Researcher: The target is a coiled coil domain-containing protein from Desulfosarcina, possibly just one domain of it: MSKRDLFVENLKRKLDGWNAELDRLEAKADAIDAQSRERYRTTVQEVKEQVQQLENKYLVLKNSTADAWQDLKSGFELAWQDFEAGAKAALKKVTGNKY

The starting binder is a nanobody: DVQLVESGGGLVQAGGSLRVSCAASGRTISDYNVGWFRQAPGKEREFVAAISRRRGRTYYADSVKGRFTISRDSAKNTVYLQMNSLKPEDTAVYYCAAYSSFMTSIIERELAYDYWGQGTQVTVSS

Where do they meet?

Modeller: The site is a helical surface, with one stretch of the target running from Lys12 to Asp23 and another from Gln52 to Asn63. The nanobody reaches it through CDR3, its third binding loop, which holds every position we discuss. Numbering is sequential along each chain and follows no antibody scheme. All the structures and binding effects here are computed, and none is measured.

Researcher: What does p.Ser101Asn do to the nanobody?

Modeller: The mutant is far less likely to bind than the starting design, by the model. Ser101 hydrogen-bonds to the target's Asp16, and with asparagine there is no reliable pose. Asparagine can also donate hydrogen bonds, so its extra bulk may be the trouble.

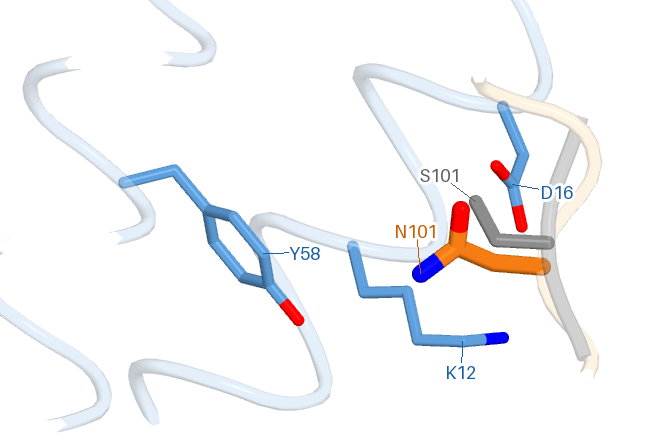
The p.Ser101Asn mutant is laid onto the starting pose near target Lys12, Asp16 and Tyr58, with the old side chain gray, the new one orange and the target's residues blue. Here and below, any dashes link polar atoms that lie close in one sampled model; the text counts only contacts that most of the models share.

Researcher: And p.Leu111Asn?

Modeller: Predicted binding is essentially unchanged, so the starting design stays. Leu111 rests against the target's Asn63 and hydrogen-bonds to Lys62 through its backbone. Asparagine keeps both and also touches target Leu59. Elsewhere, the binder's Ser100 loses its backbone bond to Lys12, and Ser101 gives up its bond to Asp16 to lie against Lys12. The gains and losses may cancel.

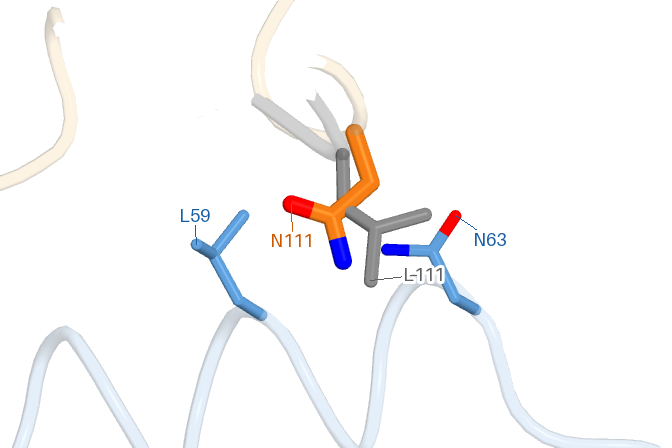
The p.Leu111Asn change is shown with target Leu59 and Asn63.

Researcher: What about p.Asp114Gly?

Modeller: That is a large predicted loss. Asp114 forms a salt bridge with the target's Lys62, and with glycine the model cannot place the binder with confidence. Losing the charge pair is the likely cause, though glycine may also loosen the loop.

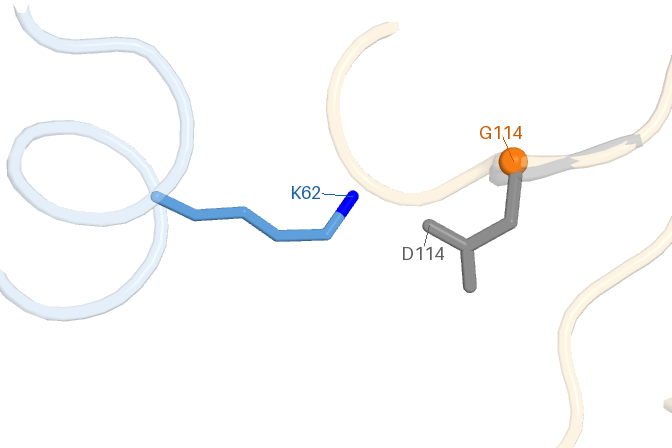
The p.Asp114Gly mutant is laid onto the starting pose beside target Lys62.

Researcher: How do p.Phe102His and p.Met103Tyr fare together?

Modeller: They are expected to hurt badly. Phe102 lies against the target's Asp16 and Ala20, with a backbone bond to Asp16, while Met103 nestles among Lys12, Leu15, Glu55 and Tyr58. The mutant has no dependable pose. Histidine is more polar than phenylalanine and tyrosine is bulkier and stiffer than methionine, so either could spoil the fit.

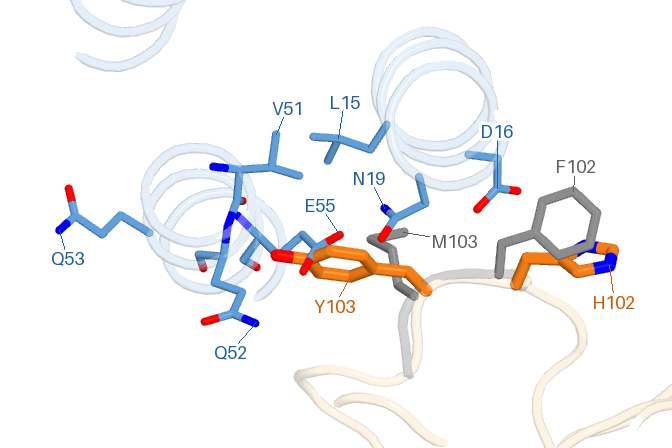
The mutant with p.Phe102His and p.Met103Tyr is laid onto the starting pose near target Leu15, Asp16, Asn19, Gln52 and Glu55.

Researcher: Suppose p.Phe102His comes with p.Asp114Tyr instead.

Modeller: This mutant is predicted to bind much more weakly, again without a convincing pose. Tyrosine cannot replace the salt bridge to target Lys62, which fits the glycine result. Histidine may also disturb the packing on Asp16 and Ala20, but its share is unclear.

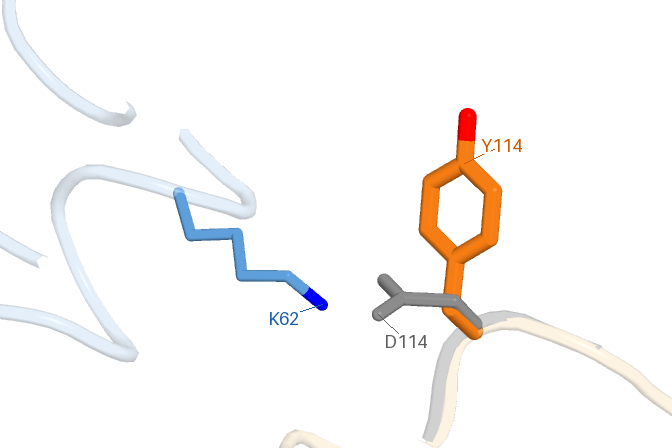
The p.Asp114Tyr change is shown beside target Lys62, with the mutant laid onto the starting pose.

Researcher: What happens with p.Ser100Asp and p.Ser105His?

Modeller: The pair is predicted to bind more tightly and becomes the best design so far. Asp100 keeps serine's backbone bond to the target's Lys12 and adds a salt bridge to that positive side chain. His105 sits against target Gln52 as serine does, but its hydrogen bond goes to Asn56 in place of Glu55. The binder's Ile106 also loses touch with Glu55. The added charge pair and histidine's longer reach are both plausible contributors, and I cannot separate them.

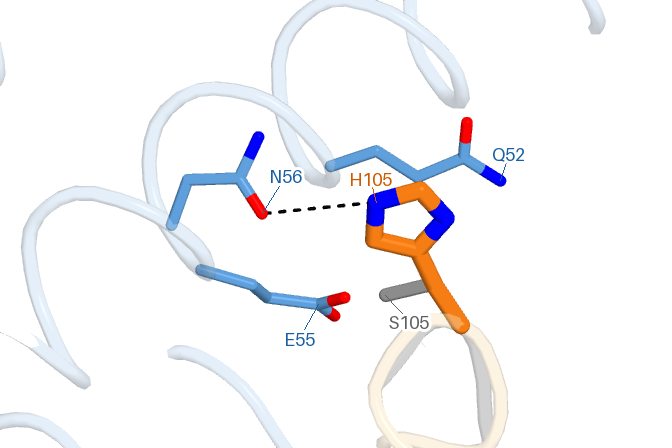
The p.Ser105His change is shown with target Gln52, Glu55 and Asn56.

Researcher: On that design, what do p.Met103Phe and p.His105Ser do?

Modeller: They bring a predicted loss, so neither is kept. Phe103 retains methionine's contacts with the target's Leu15, Glu55 and Tyr58 but misses Lys12. Ser105 stays against Gln52 and bonds to Glu55 again, leaving Asn56. In the rest of the loop, Asp100 loses its backbone bond to Lys12, Ser101 shifts from Asp16 to Lys12, and Ala112 gains a backbone bond to Lys62. A rigid ring may fit less well than flexible methionine, or the histidine may be missed.

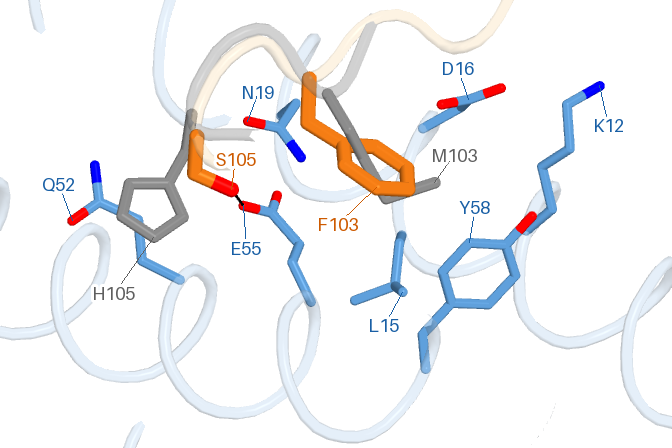
The p.Met103Phe and p.His105Ser changes are shown with target residues including Lys12, Leu15, Gln52, Glu55 and Tyr58.

Researcher: And p.Ser101Lys with p.Phe102Ile?

Modeller: By the model, binding is much less likely than for the best design so far. Both original residues engage the target's Asp16, and the mutant finds no trustworthy pose. Lysine could in principle pair with Asp16, but it is long and would bring a positive charge near target Lys12. Isoleucine's branched shape may contribute too.

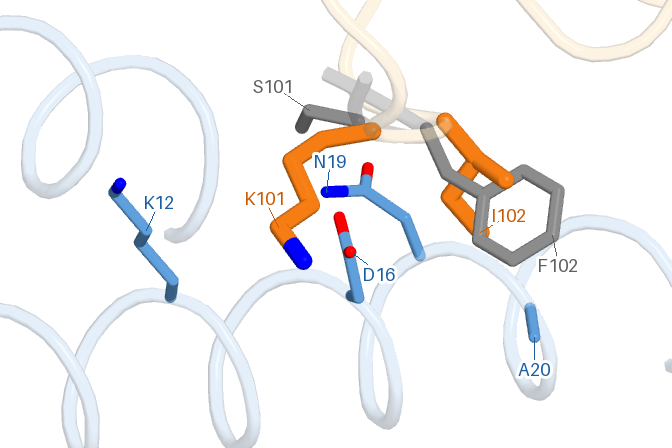
The p.Ser101Lys and p.Phe102Ile changes are shown with target Lys12, Asp16, Asn19 and Ala20.

Researcher: How about p.Ser101Phe with p.Leu111Val?

Modeller: A large loss is predicted, and the binder's placement becomes uncertain. Phenylalanine cannot make serine's side-chain bond to target Asp16 and needs far more room. Leu111 now has backbone bonds to both Lys62 and Asn63 and rests on Asn63, an arrangement that shorter, branched valine might disturb.

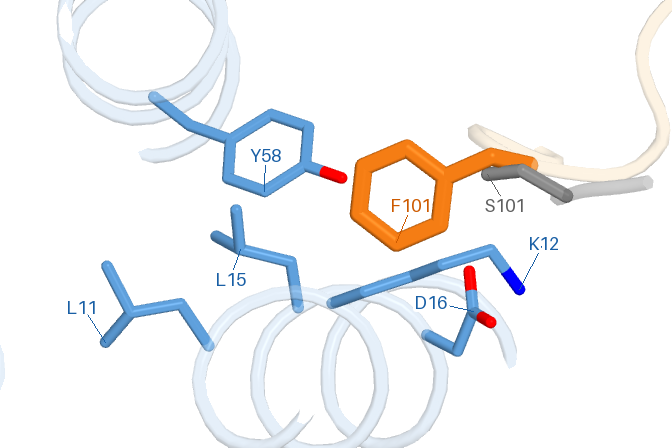
The p.Ser101Phe change is shown with target Leu11, Lys12, Leu15, Asp16 and Tyr58.

Researcher: What do p.Ser101Thr and p.Arg109Gly give?

Modeller: Much weaker predicted binding, with no settled pose. Threonine keeps the hydroxyl that serine offers target Asp16, but adds a methyl group that may crowd the spot. Glycine removes the arginine side chain lying against target Leu59 and makes the loop more flexible. Either change could be responsible.

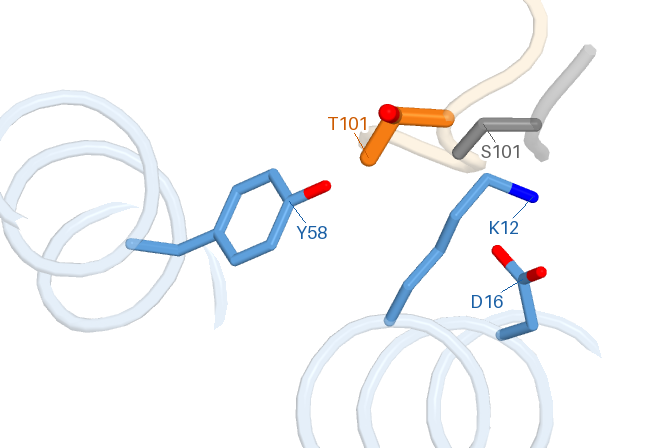
The p.Ser101Thr change is shown with target Lys12, Asp16 and Tyr58.

Researcher: And p.Ile106Phe with p.Arg109Thr?

Modeller: These are expected to hurt. Both original residues cover the target's Leu59. Phe106 keeps that contact and spreads to Glu55 and Tyr58, while Thr109 only grazes Leu59. The binder's Ala112 gains a backbone bond to Lys62, but Leu111 loses its own, and Asp100 loses its salt bridge to Lys12. The ring's wider contact seems not to make up for those losses.

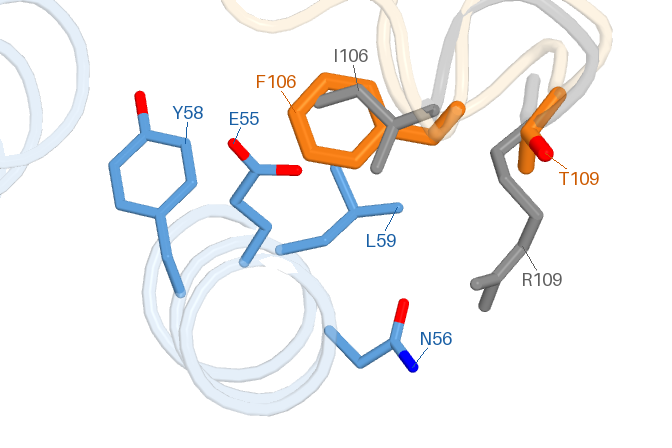
The p.Ile106Phe and p.Arg109Thr changes are shown with target Glu55, Asn56, Tyr58 and Leu59.

Researcher: What about p.Met103Val with p.Leu111Met?

Modeller: The model makes this mutant far less likely to bind and gives it no reliable pose. Valine is probably too short to span the target's Lys12, Leu15, Glu55 and Tyr58 as methionine does. Met111 stays hydrophobic but may sit differently from leucine on Asn63, so the cause remains open.

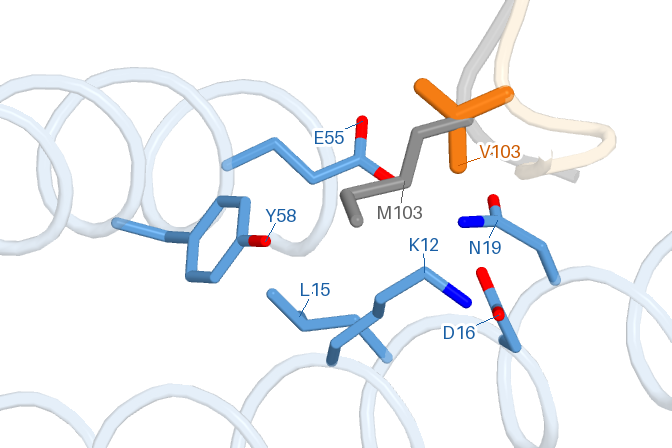
The p.Met103Val change is shown with target Lys12, Leu15, Asp16, Asn19, Glu55 and Tyr58.

Researcher: How does p.Ser101Tyr with p.Leu111Tyr come out?

Modeller: It is a heavy predicted loss, with the pose in doubt. Large rings replace both the serine bonded to target Asp16 and the leucine against Asn63. Crowding at 101 would fit the other replacements there, although only the asparagine comes without a second change.

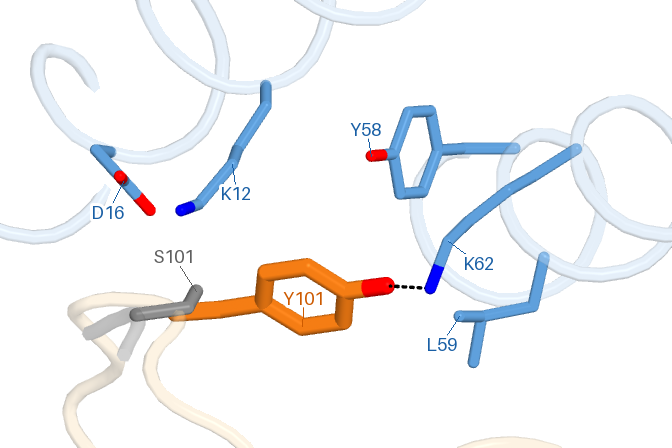
The p.Ser101Tyr change is shown with target Lys12, Asp16, Tyr58, Leu59 and Lys62.

Researcher: What does p.Phe102Leu do alone?

Modeller: It is expected to help, and joins Asp100 and His105 in the best design so far. In the preceding design, Phe102 touches the target's Asp16 and bonds to it through the backbone, but no longer meets Ala20. Leucine keeps those contacts and regains Ala20. A smaller hydrophobic side chain seems to settle better against this part of the helix.

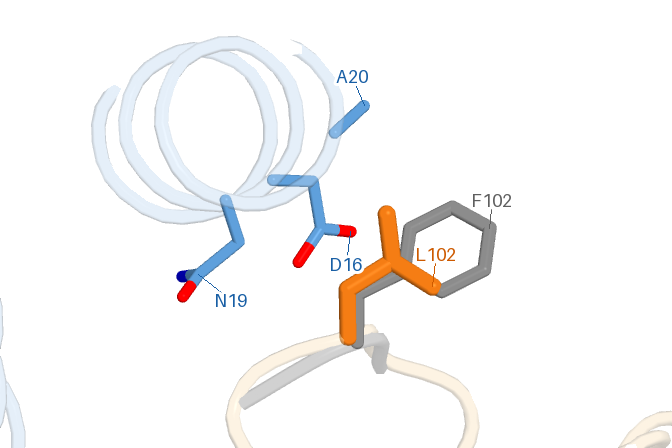
The p.Phe102Leu change is shown with target Asp16, Asn19 and Ala20.

Researcher: And p.Leu111Asn in this background?

Modeller: Here it is predicted to bind far more weakly. Leucine's backbone bonds to target Lys62 and Asn63 and its packing on Asn63 all go, and asparagine finds no lasting partner. The pose shifts, and the binder's Asp100 loses its backbone bond to Lys12. The same change is neutral in the starting design, so its effect appears to depend on the rest of the loop, for reasons the contacts do not reveal.

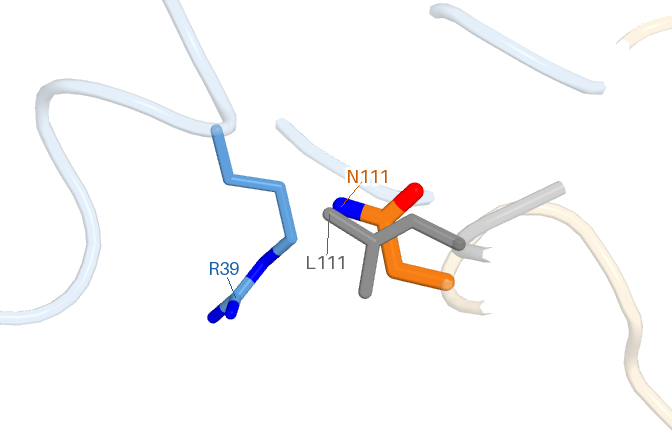
The p.Leu111Asn change is shown with target Arg39, with the earlier binder laid onto the new pose.

Researcher: What about p.Leu102Ile?

Modeller: The model predicts a loss, so leucine stays. Isoleucine keeps the backbone bond to target Asp16 and the packing on Asp16 and Ala20, and even adds Asn19. The contacts do not explain the result, though branching next to the backbone may suit the loop less well.

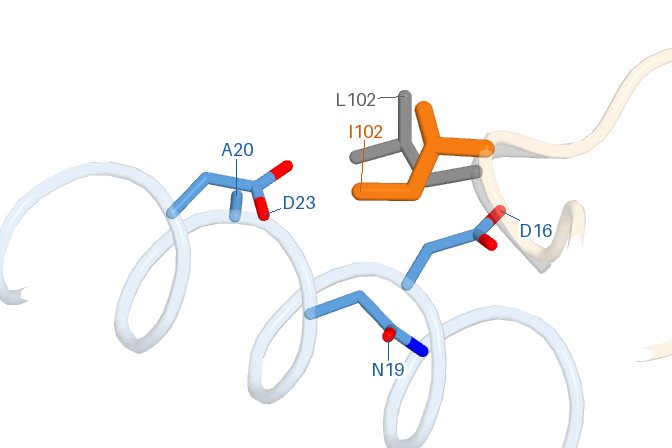
The p.Leu102Ile change is shown with target Asp16, Asn19, Ala20 and Asp23.

Researcher: Which design is best overall?

Modeller: The one carrying p.Ser100Asp, p.Phe102Leu and p.Ser105His. It is predicted to bind much more tightly than the starting design, and the model is confident of its interface. Its sequence is: DVQLVESGGGLVQAGGSLRVSCAASGRTISDYNVGWFRQAPGKEREFVAAISRRRGRTYYADSVKGRFTISRDSAKNTVYLQMNSLKPEDTAVYYCAAYDSLMTHIIERELAYDYWGQGTQVTVSS

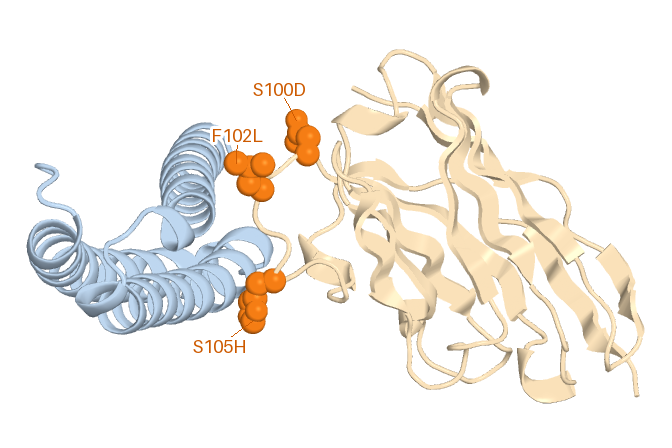
The whole final complex is shown with the target pale blue, the binder pale orange and the side chains that differ from the start as orange spheres.

Researcher: So what does this target want from a binder?

Modeller: The predictions favor a loop with acidic residues facing the target's lysines, Asp100 at Lys12 and Asp114 at Lys62. Between them, they favor leucine at 102, over phenylalanine or isoleucine, against Asp16 and Ala20, and flexible Met103 among Lys12, Leu15, Glu55 and Tyr58. His105 offers a polar ring to Gln52 and Asn56, Ile106 and long Arg109 cover Leu59, and Leu111 holds its backbone to Lys62 and Asn63. Serine is favored at 101, perhaps for its small size, since in the final design it lies against Lys12 without the bond to Asp16.

The predictions argue against enlarging residue 101, removing the charge at 114, or putting asparagine at 111 in the final loop. Rings or valine at 103, histidine at 102, phenylalanine at 106 and short residues at 109 also look unfavorable, but they appear only in paired changes, so that advice is less certain.